Student: This site on a Pseudomonas response regulator with a CheY-like receiver mixes exposed hydrophobic side chains with acidic ones. How does a minibinder cover the greasy patch while accommodating the charges?

The target is: MEQYVLVVEDEPVLLELAQEILELGEIKALGAPNADQAFKILQEHPDIGLVITDIKMPGKIDGFELAWLISECWPQIPVLVTSGHRAVRNDELPANARFMPKPWLISDFLDQAKEMLLMAKGYPWNRSDKTPGLHS

The starting design, 66 residues long, is: MLRPRPFSFRELREILLEQGRERGFSPEFVAWQMSLLNEVQVLKKAKRRALGLPRDDPADAAPAAR

This is the structural model for those sequences.
């Protein structure tokens, strides 16, 4: 079953480029310009396997808050959080989220997306199933 | 939330330059955005060539049914 990556980005060029990059890597993509639209898409699309969101976004909630909302409402969906402003430590994020700073390389972006999509699909009930050290 | 054909690369380049001026983005950030745009353009050209040149399924696989 093919899953979508939802890209959430308020800058239209980056939103377009991220979707193009994912599709070049044979990953289906949807785009949202803000967290409100992202939330609507998540409610309408049960086939989203990863959300990639920028932290700095205008509107009522930012990408940081979006990651926490996703961890509560869709804990099975991993979130990749990006920022050009500040580094975010992984302990500041919910368990389903990771941080990737801007600027990022296309190869790193695709590697992270593919790895996180596999984590969403491939594990019977996720990494938190008490299999520590599965080679980490 | 289908997207039709996205903006052309020329249009995207123009938007990047305008945003950099309006938003006061650093030259390094604009350069990164521009490098992504250029690299995506190169990769899309290469992928189309790899898929379409031999007789595989370019966007228009037509005459192979031909």
């Amino acid at each position: 079953m093919e899953q979508y990556v939802l890209v959430v980005e308020d800058e239209p060029v980056l939103l377009e480029l991220a979707q193009e990059i994912l599709e070049l890597g044979e990953i289906k993509a949807l785009g949202a310009p803000n967290a409100d639209q992202a939330f609507k898409i998540l409610q309408e699309h049960p086939d989203i396997g990863l959300v990639i969101t920028d932290i700095k976004m205008p509107g009522k909630i930012d990408g940081f808050e979006l990651a926490w909302l996703i961890s509560e409402c869709w804990p099975q969906i991993p979130v990749l959080v990006t920022s050009g402003h500040r580094a975010v430590r992984n302990d500041e994020l919910p368990a389903n989220a990771r941080f990737m700073p801007k600027p990022w390389l296309i190869s790193d972006f695709l590697d992270q997306a593919k790895e996180m999509l596999l984590m969403a699909k491939g594990y019977p009930w996720n990494r938190s199933d008490k299999t520590p050290g599965l080679h980490s | 939330m289908l997207r039709p054909r996205p903006f052309s690369f020329r249009e995207l380049r123009e938007i990047l330059l305008e945003q950099g001026r309006e938003r006061g983005f650093s030259p390094e950030f604009v350069a990164w955005q521009m490098s992504l745009l250029n690299e995506v353009q190169v990769l899309k050209k290469a992928k189309r060539r790899a898929l379409g040149l031999p007789r595989d399924d370019p966007a228009d696989a037509a005459p192979a049914a031909r």

Tutor: Its first helix lies against target Val13, and its second runs across target Leu17, Ile21, Leu24 and Ile106. All structures and outcomes here are computed rather than measured. Each candidate is compared with the reference, meaning the best design so far.

Student: Which way does predicted affinity move with the binder swaps I15W and V40F?

Tutor: Sharply downward, so the start remains the reference. Binder Ile15 in the first helix touches target Val13, and binder Val40 in the second meets target Leu17 and Ile21. The candidate has no reliable placement. Crowding is plausible, but neither swap can be blamed alone.

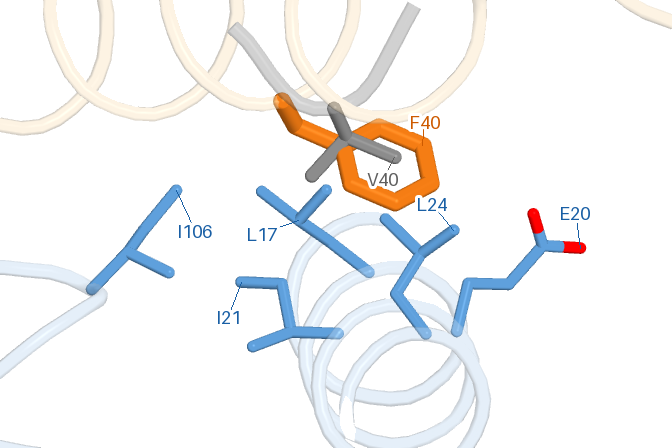
V40F beside target Leu17, Ile21 and Leu24, with the old side chain gray, the new one orange and target residues blue. Only one of the repeated predictions is pictured each time, with dashes for its possible hydrogen bonds; the text counts only contacts that most of the models share.

Student: In which direction should K47R shift affinity?

Tutor: Neither; predicted affinity is about the same, and lysine stays. Binder Lys47, in the second helix, touches target Leu24 and hydrogen-bonds to its backbone. Arginine keeps only the packing, suggesting that bond is dispensable.

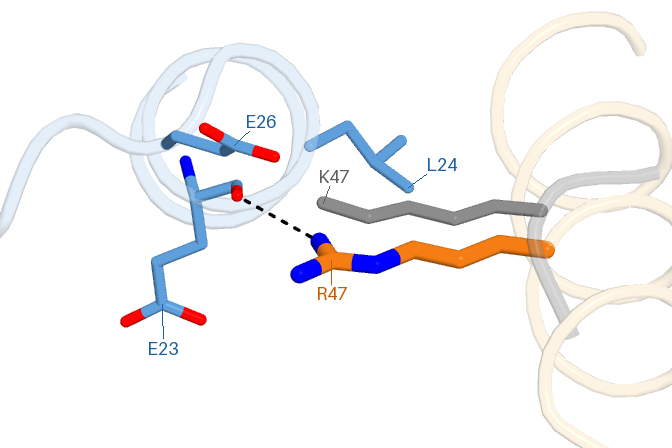
K47R near target Glu23, Leu24 and Glu26.

Student: Is complex formation favoured or disfavoured by L16W?

Tutor: Disfavoured in the prediction, so it is dropped. Binder Leu16, in the first helix, rests on target Val13. Tryptophan may be too bulky, though without a dependable bound structure that remains a guess.

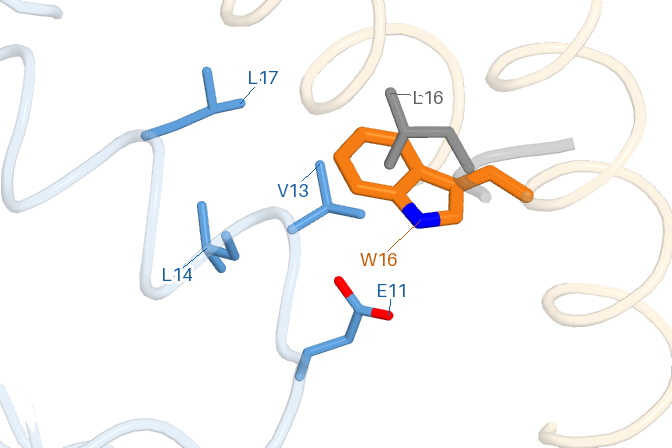
L16W near target Val13, Leu14 and Leu17.

Student: Where does affinity go with K44I?

Tutor: Upward, as modelled, making this the reference. Binder Lys44, in the second helix, touches target Leu24 and forms a salt bridge with target Glu20. Isoleucine gives up the bridge but keeps the leucine contact, while binder Arg3 gains contact with target Glu23. An uncharged side chain may suit this hydrophobic edge better.

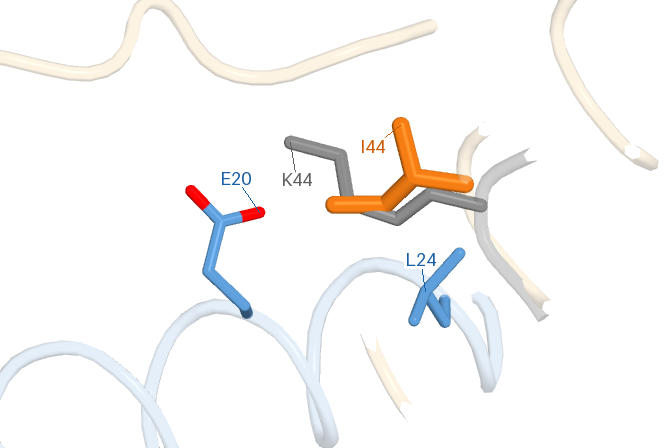
K44I beside target Glu20 and Leu24.

Student: What shift do you expect from Q33V with L37Y?

Tutor: Downward; predicted affinity drops, and neither is kept. In the binder's second helix, position 33 trades target Leu14 for Val13, while position 37 stays on target Leu17. Binder Arg3 and Arg23 also lose salt bridges to target Glu20 and Glu11, respectively. The two swaps' effects cannot be separated.

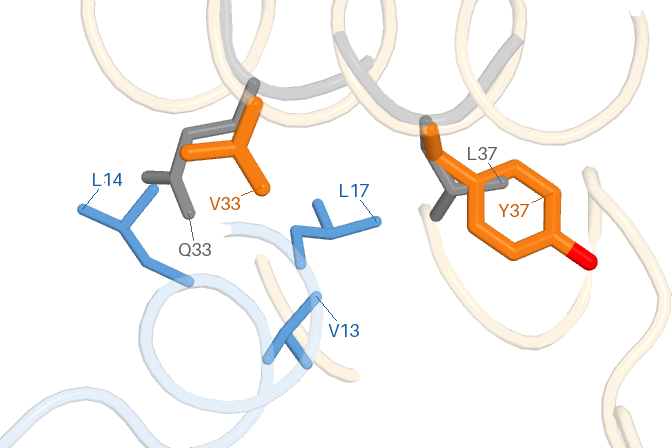
Q33V and L37Y near target Val13, Leu14 and Leu17.

Student: Do R3E and E39Q together favour the complex or disfavour it?

Tutor: They are predicted to disfavour it, and both are discarded. Binder Arg3, in a loop, pairs with target Glu16 and Glu20, whereas glutamate finds no lasting contact. Binder position 39, in the second helix, touches target Ile106 either way. Charge repulsion at position 3 is a reasonable suspect, though not isolated.

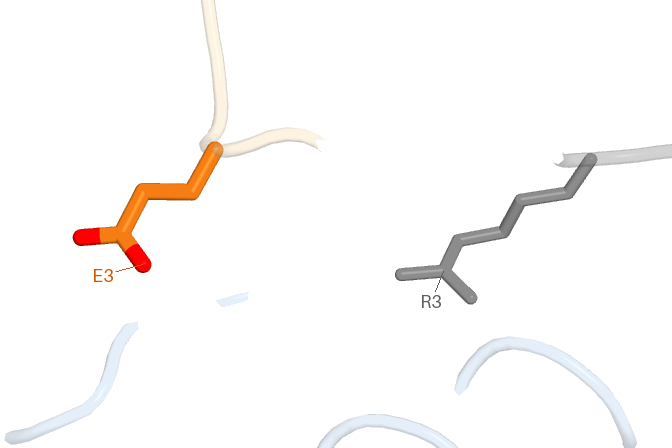
R3E, with the old binder overlaid on the new pose and no target residue near enough to draw.

Student: Which way does affinity move with P6L?

Tutor: Nowhere much, by prediction, so proline stays. Binder Pro6, in a loop, leans on target Glu16. Leucine lets that contact go, apparently at little cost.

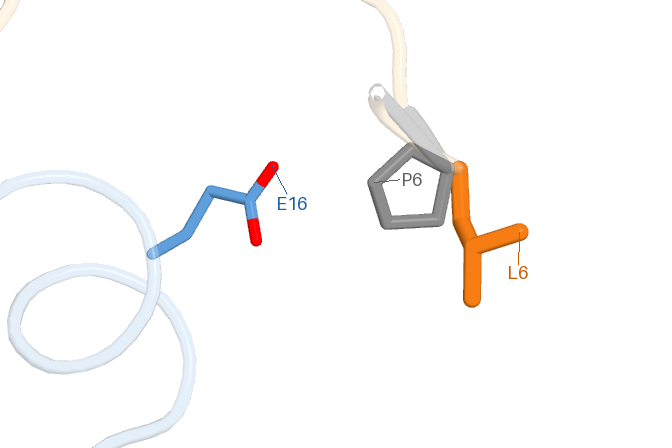
P6L near target Glu16.

Student: What direction would you predict for F29Y?

Tutor: Upward; computed affinity rises, and this becomes the reference. Binder Phe29, in the second helix, touches target Lys102. Tyrosine keeps that contact, reaches target Glu11 and hydrogen-bonds to both, while binder Gln33 also gains a bond to that glutamate. A polar tip probably suits these charged neighbours.

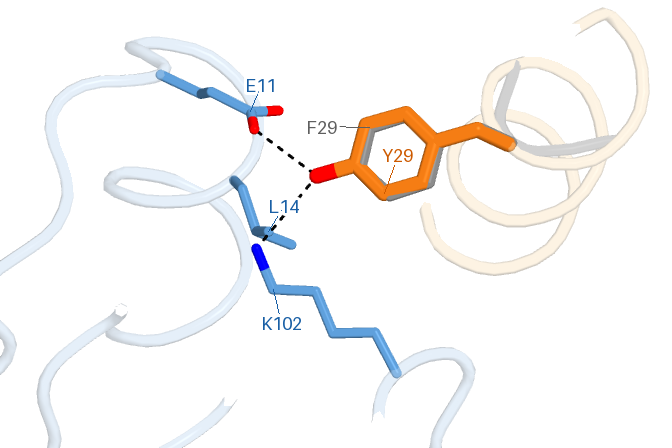
F29Y among target Glu11, Leu14 and Lys102.

Student: Is the complex favoured or disfavoured by L12I?

Tutor: Strongly disfavoured, as modelled, so leucine stays. Binder Leu12, in the first helix, spans target Val13 and Glu16; isoleucine reaches only the valine. Despite new contacts elsewhere, binder Phe25 and Tyr29 lose hold of target Glu11. Branching nearer the backbone may alter how the whole binder sits.

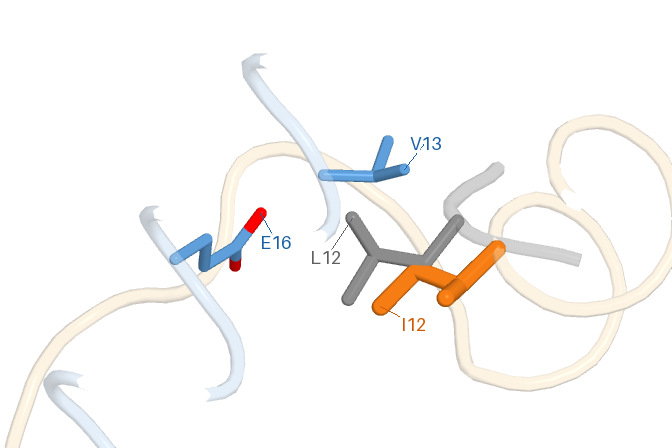
L12I beside target Val13 and Glu16.

Student: Where does Y29M take affinity?

Tutor: Downward in the prediction, so tyrosine is retained. Methionine still touches target Lys102 but loses the hydrogen bonds to it and to target Glu11. That fits a preference for polarity here.

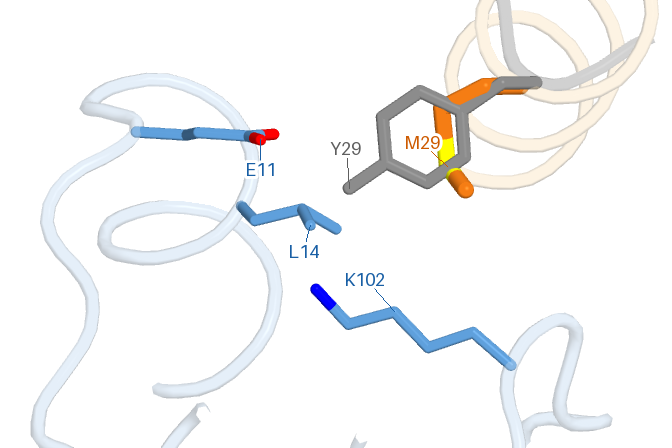
Y29M among target Glu11, Leu14 and Lys102.

Student: How should P6N shift affinity?

Tutor: In neither direction; modelled affinity holds, and the reference stands. Asparagine only grazes target Glu16, where proline sits against it, and binder Val40 and Ile44 lose contact with target Glu20. This loop position again seems tolerant.

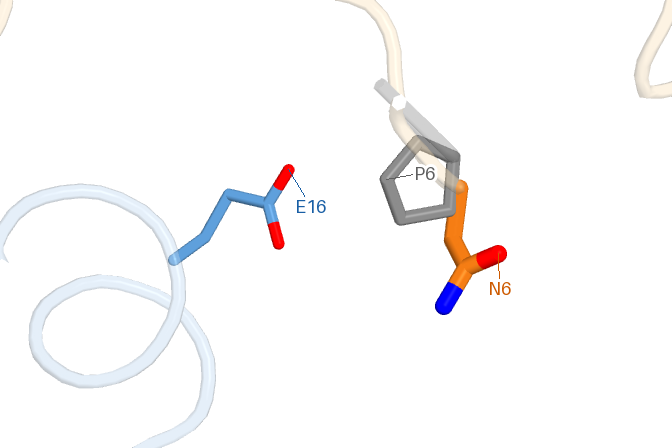
P6N near target Glu16.

Student: Is complex formation helped or hindered by M1S with I44Y?

Tutor: Helped, by prediction, and both enter the reference. Binder position 1 has no persistent target contact either way. Binder Ile44 rests on target Glu20 and Leu24, which tyrosine merely brushes, and some second-helix packing disappears too. The contacts do not explain the gain, and neither swap earns sole credit.

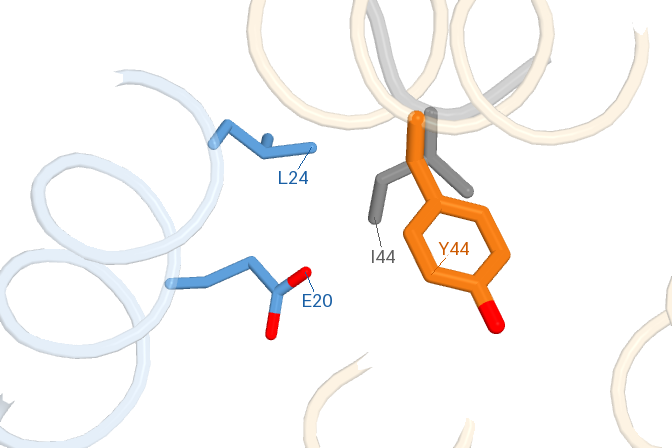
I44Y beside target Glu20 and Leu24.

Student: Which way does affinity go with A61D?

Tutor: It is expected to stay put, and alanine remains. Position 61 lies in the binder's tail, where neither side chain engages the target consistently.

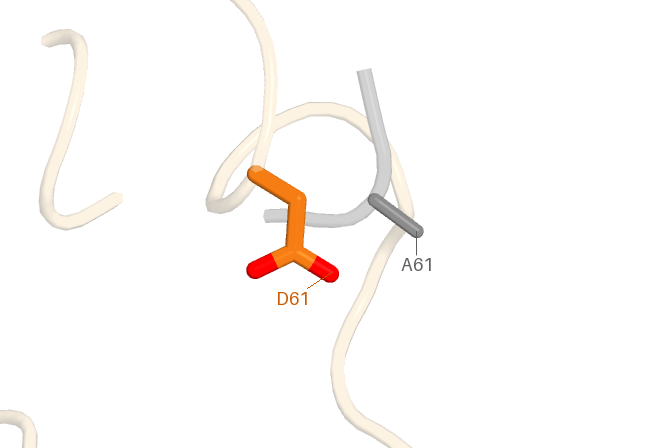
A61D, with the old binder overlaid on the new pose and no target residue near enough to draw.

Student: What shift is predicted for E39K?

Tutor: Essentially none, so glutamate stays. Both side chains lie against target Ile106. Since opposite charges fare alike, the contact probably depends on their hydrocarbon stems.

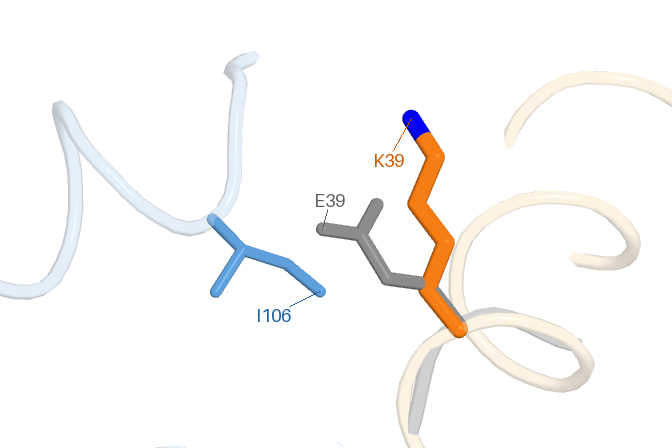
E39K beside target Ile106.

Student: Does F25W favour or disfavour the complex?

Tutor: Neither; formation is predicted to be about the same, and the swap is left out. Binder Phe25, in the loop between the helices, touches target Glu11. Tryptophan does likewise, so its larger ring seems to add nothing.

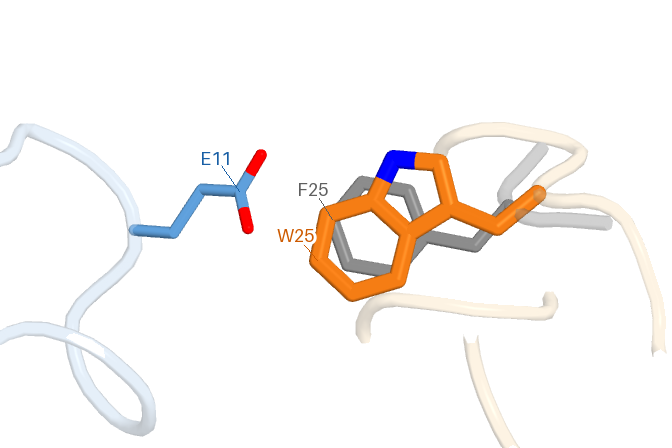
F25W beside target Glu11.

Student: In which direction does affinity move with Q33Y?

Tutor: Downward, as computed, so glutamine stays. Binder Gln33 hydrogen-bonds to target Glu11 and touches target Leu14. Tyrosine preserves both interactions and adds packing against the glutamate, so the contacts leave the loss unexplained.

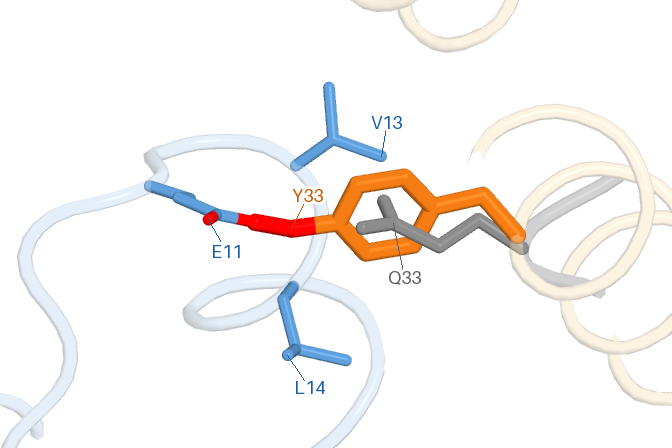
Q33Y near target Glu11, Val13 and Leu14.

Student: Which direction do you predict for Y29Q?

Tutor: Neither; expected affinity is about unchanged, and tyrosine is kept. Glutamine only skims target Glu11, without tyrosine's hydrogen bonds to it and to target Lys102. Those particular bonds therefore look unnecessary. Polarity may be what separates these two residues from phenylalanine and methionine.

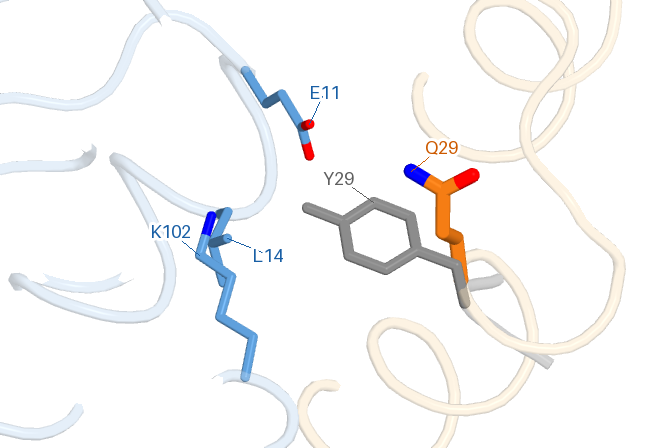
Y29Q among target Glu11, Leu14 and Lys102.

Student: Which design comes out best overall?

Tutor: The one carrying M1S, F29Y and K44Y relative to the start. It is predicted to bind far better than the start, with a confidently modelled interface.

Its sequence is: SLRPRPFSFRELREILLEQGRERGFSPEYVAWQMSLLNEVQVLYKAKRRALGLPRDDPADAAPAAR

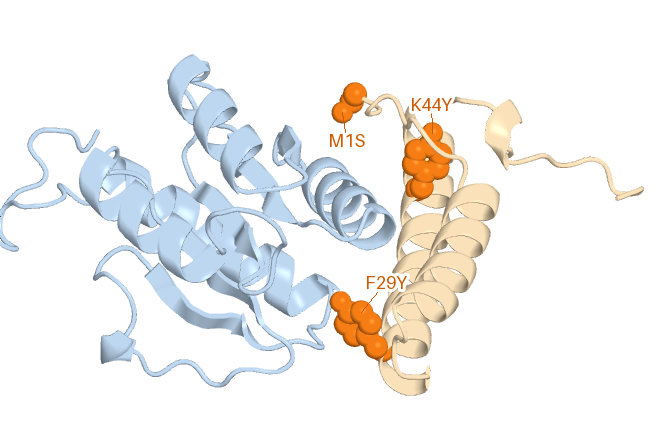
The whole final complex, with the target pale blue, the binder pale orange and side chains that differ from the start as orange spheres.

Student: So what does this target want from a binder?

Tutor: The predictions favour a hydrophobic centre with a polar rim. Binder Leu12, Ile15 and Leu16 gather around target Val13, while binder Leu36, Leu37 and Val40 cover target Ile106, Leu17 and Ile21. Binder Trp32, never varied, lies against target Leu14, Lys102 and Pro103 and hydrogen-bonds to the backbone of target Trp104.

At the rim, binder Arg3 pairs with target Glu16 and Glu20, binder Arg23 with target Asp10, and binder Lys47 with target Glu26. The favoured binders have glutamine at 33, polar tyrosine or glutamine at 29, and an uncharged residue at 44. Positions 6, 25, 47 and 61 tolerate the swaps tried, and 39 accepts lysine.

The predictions argue against isoleucine at 12, tryptophan at 16, tyrosine at 33 and nonpolar residues at 29. From paired swaps only, they also caution against aromatic bulk at 15, 37 and 40, and against an acid at 3.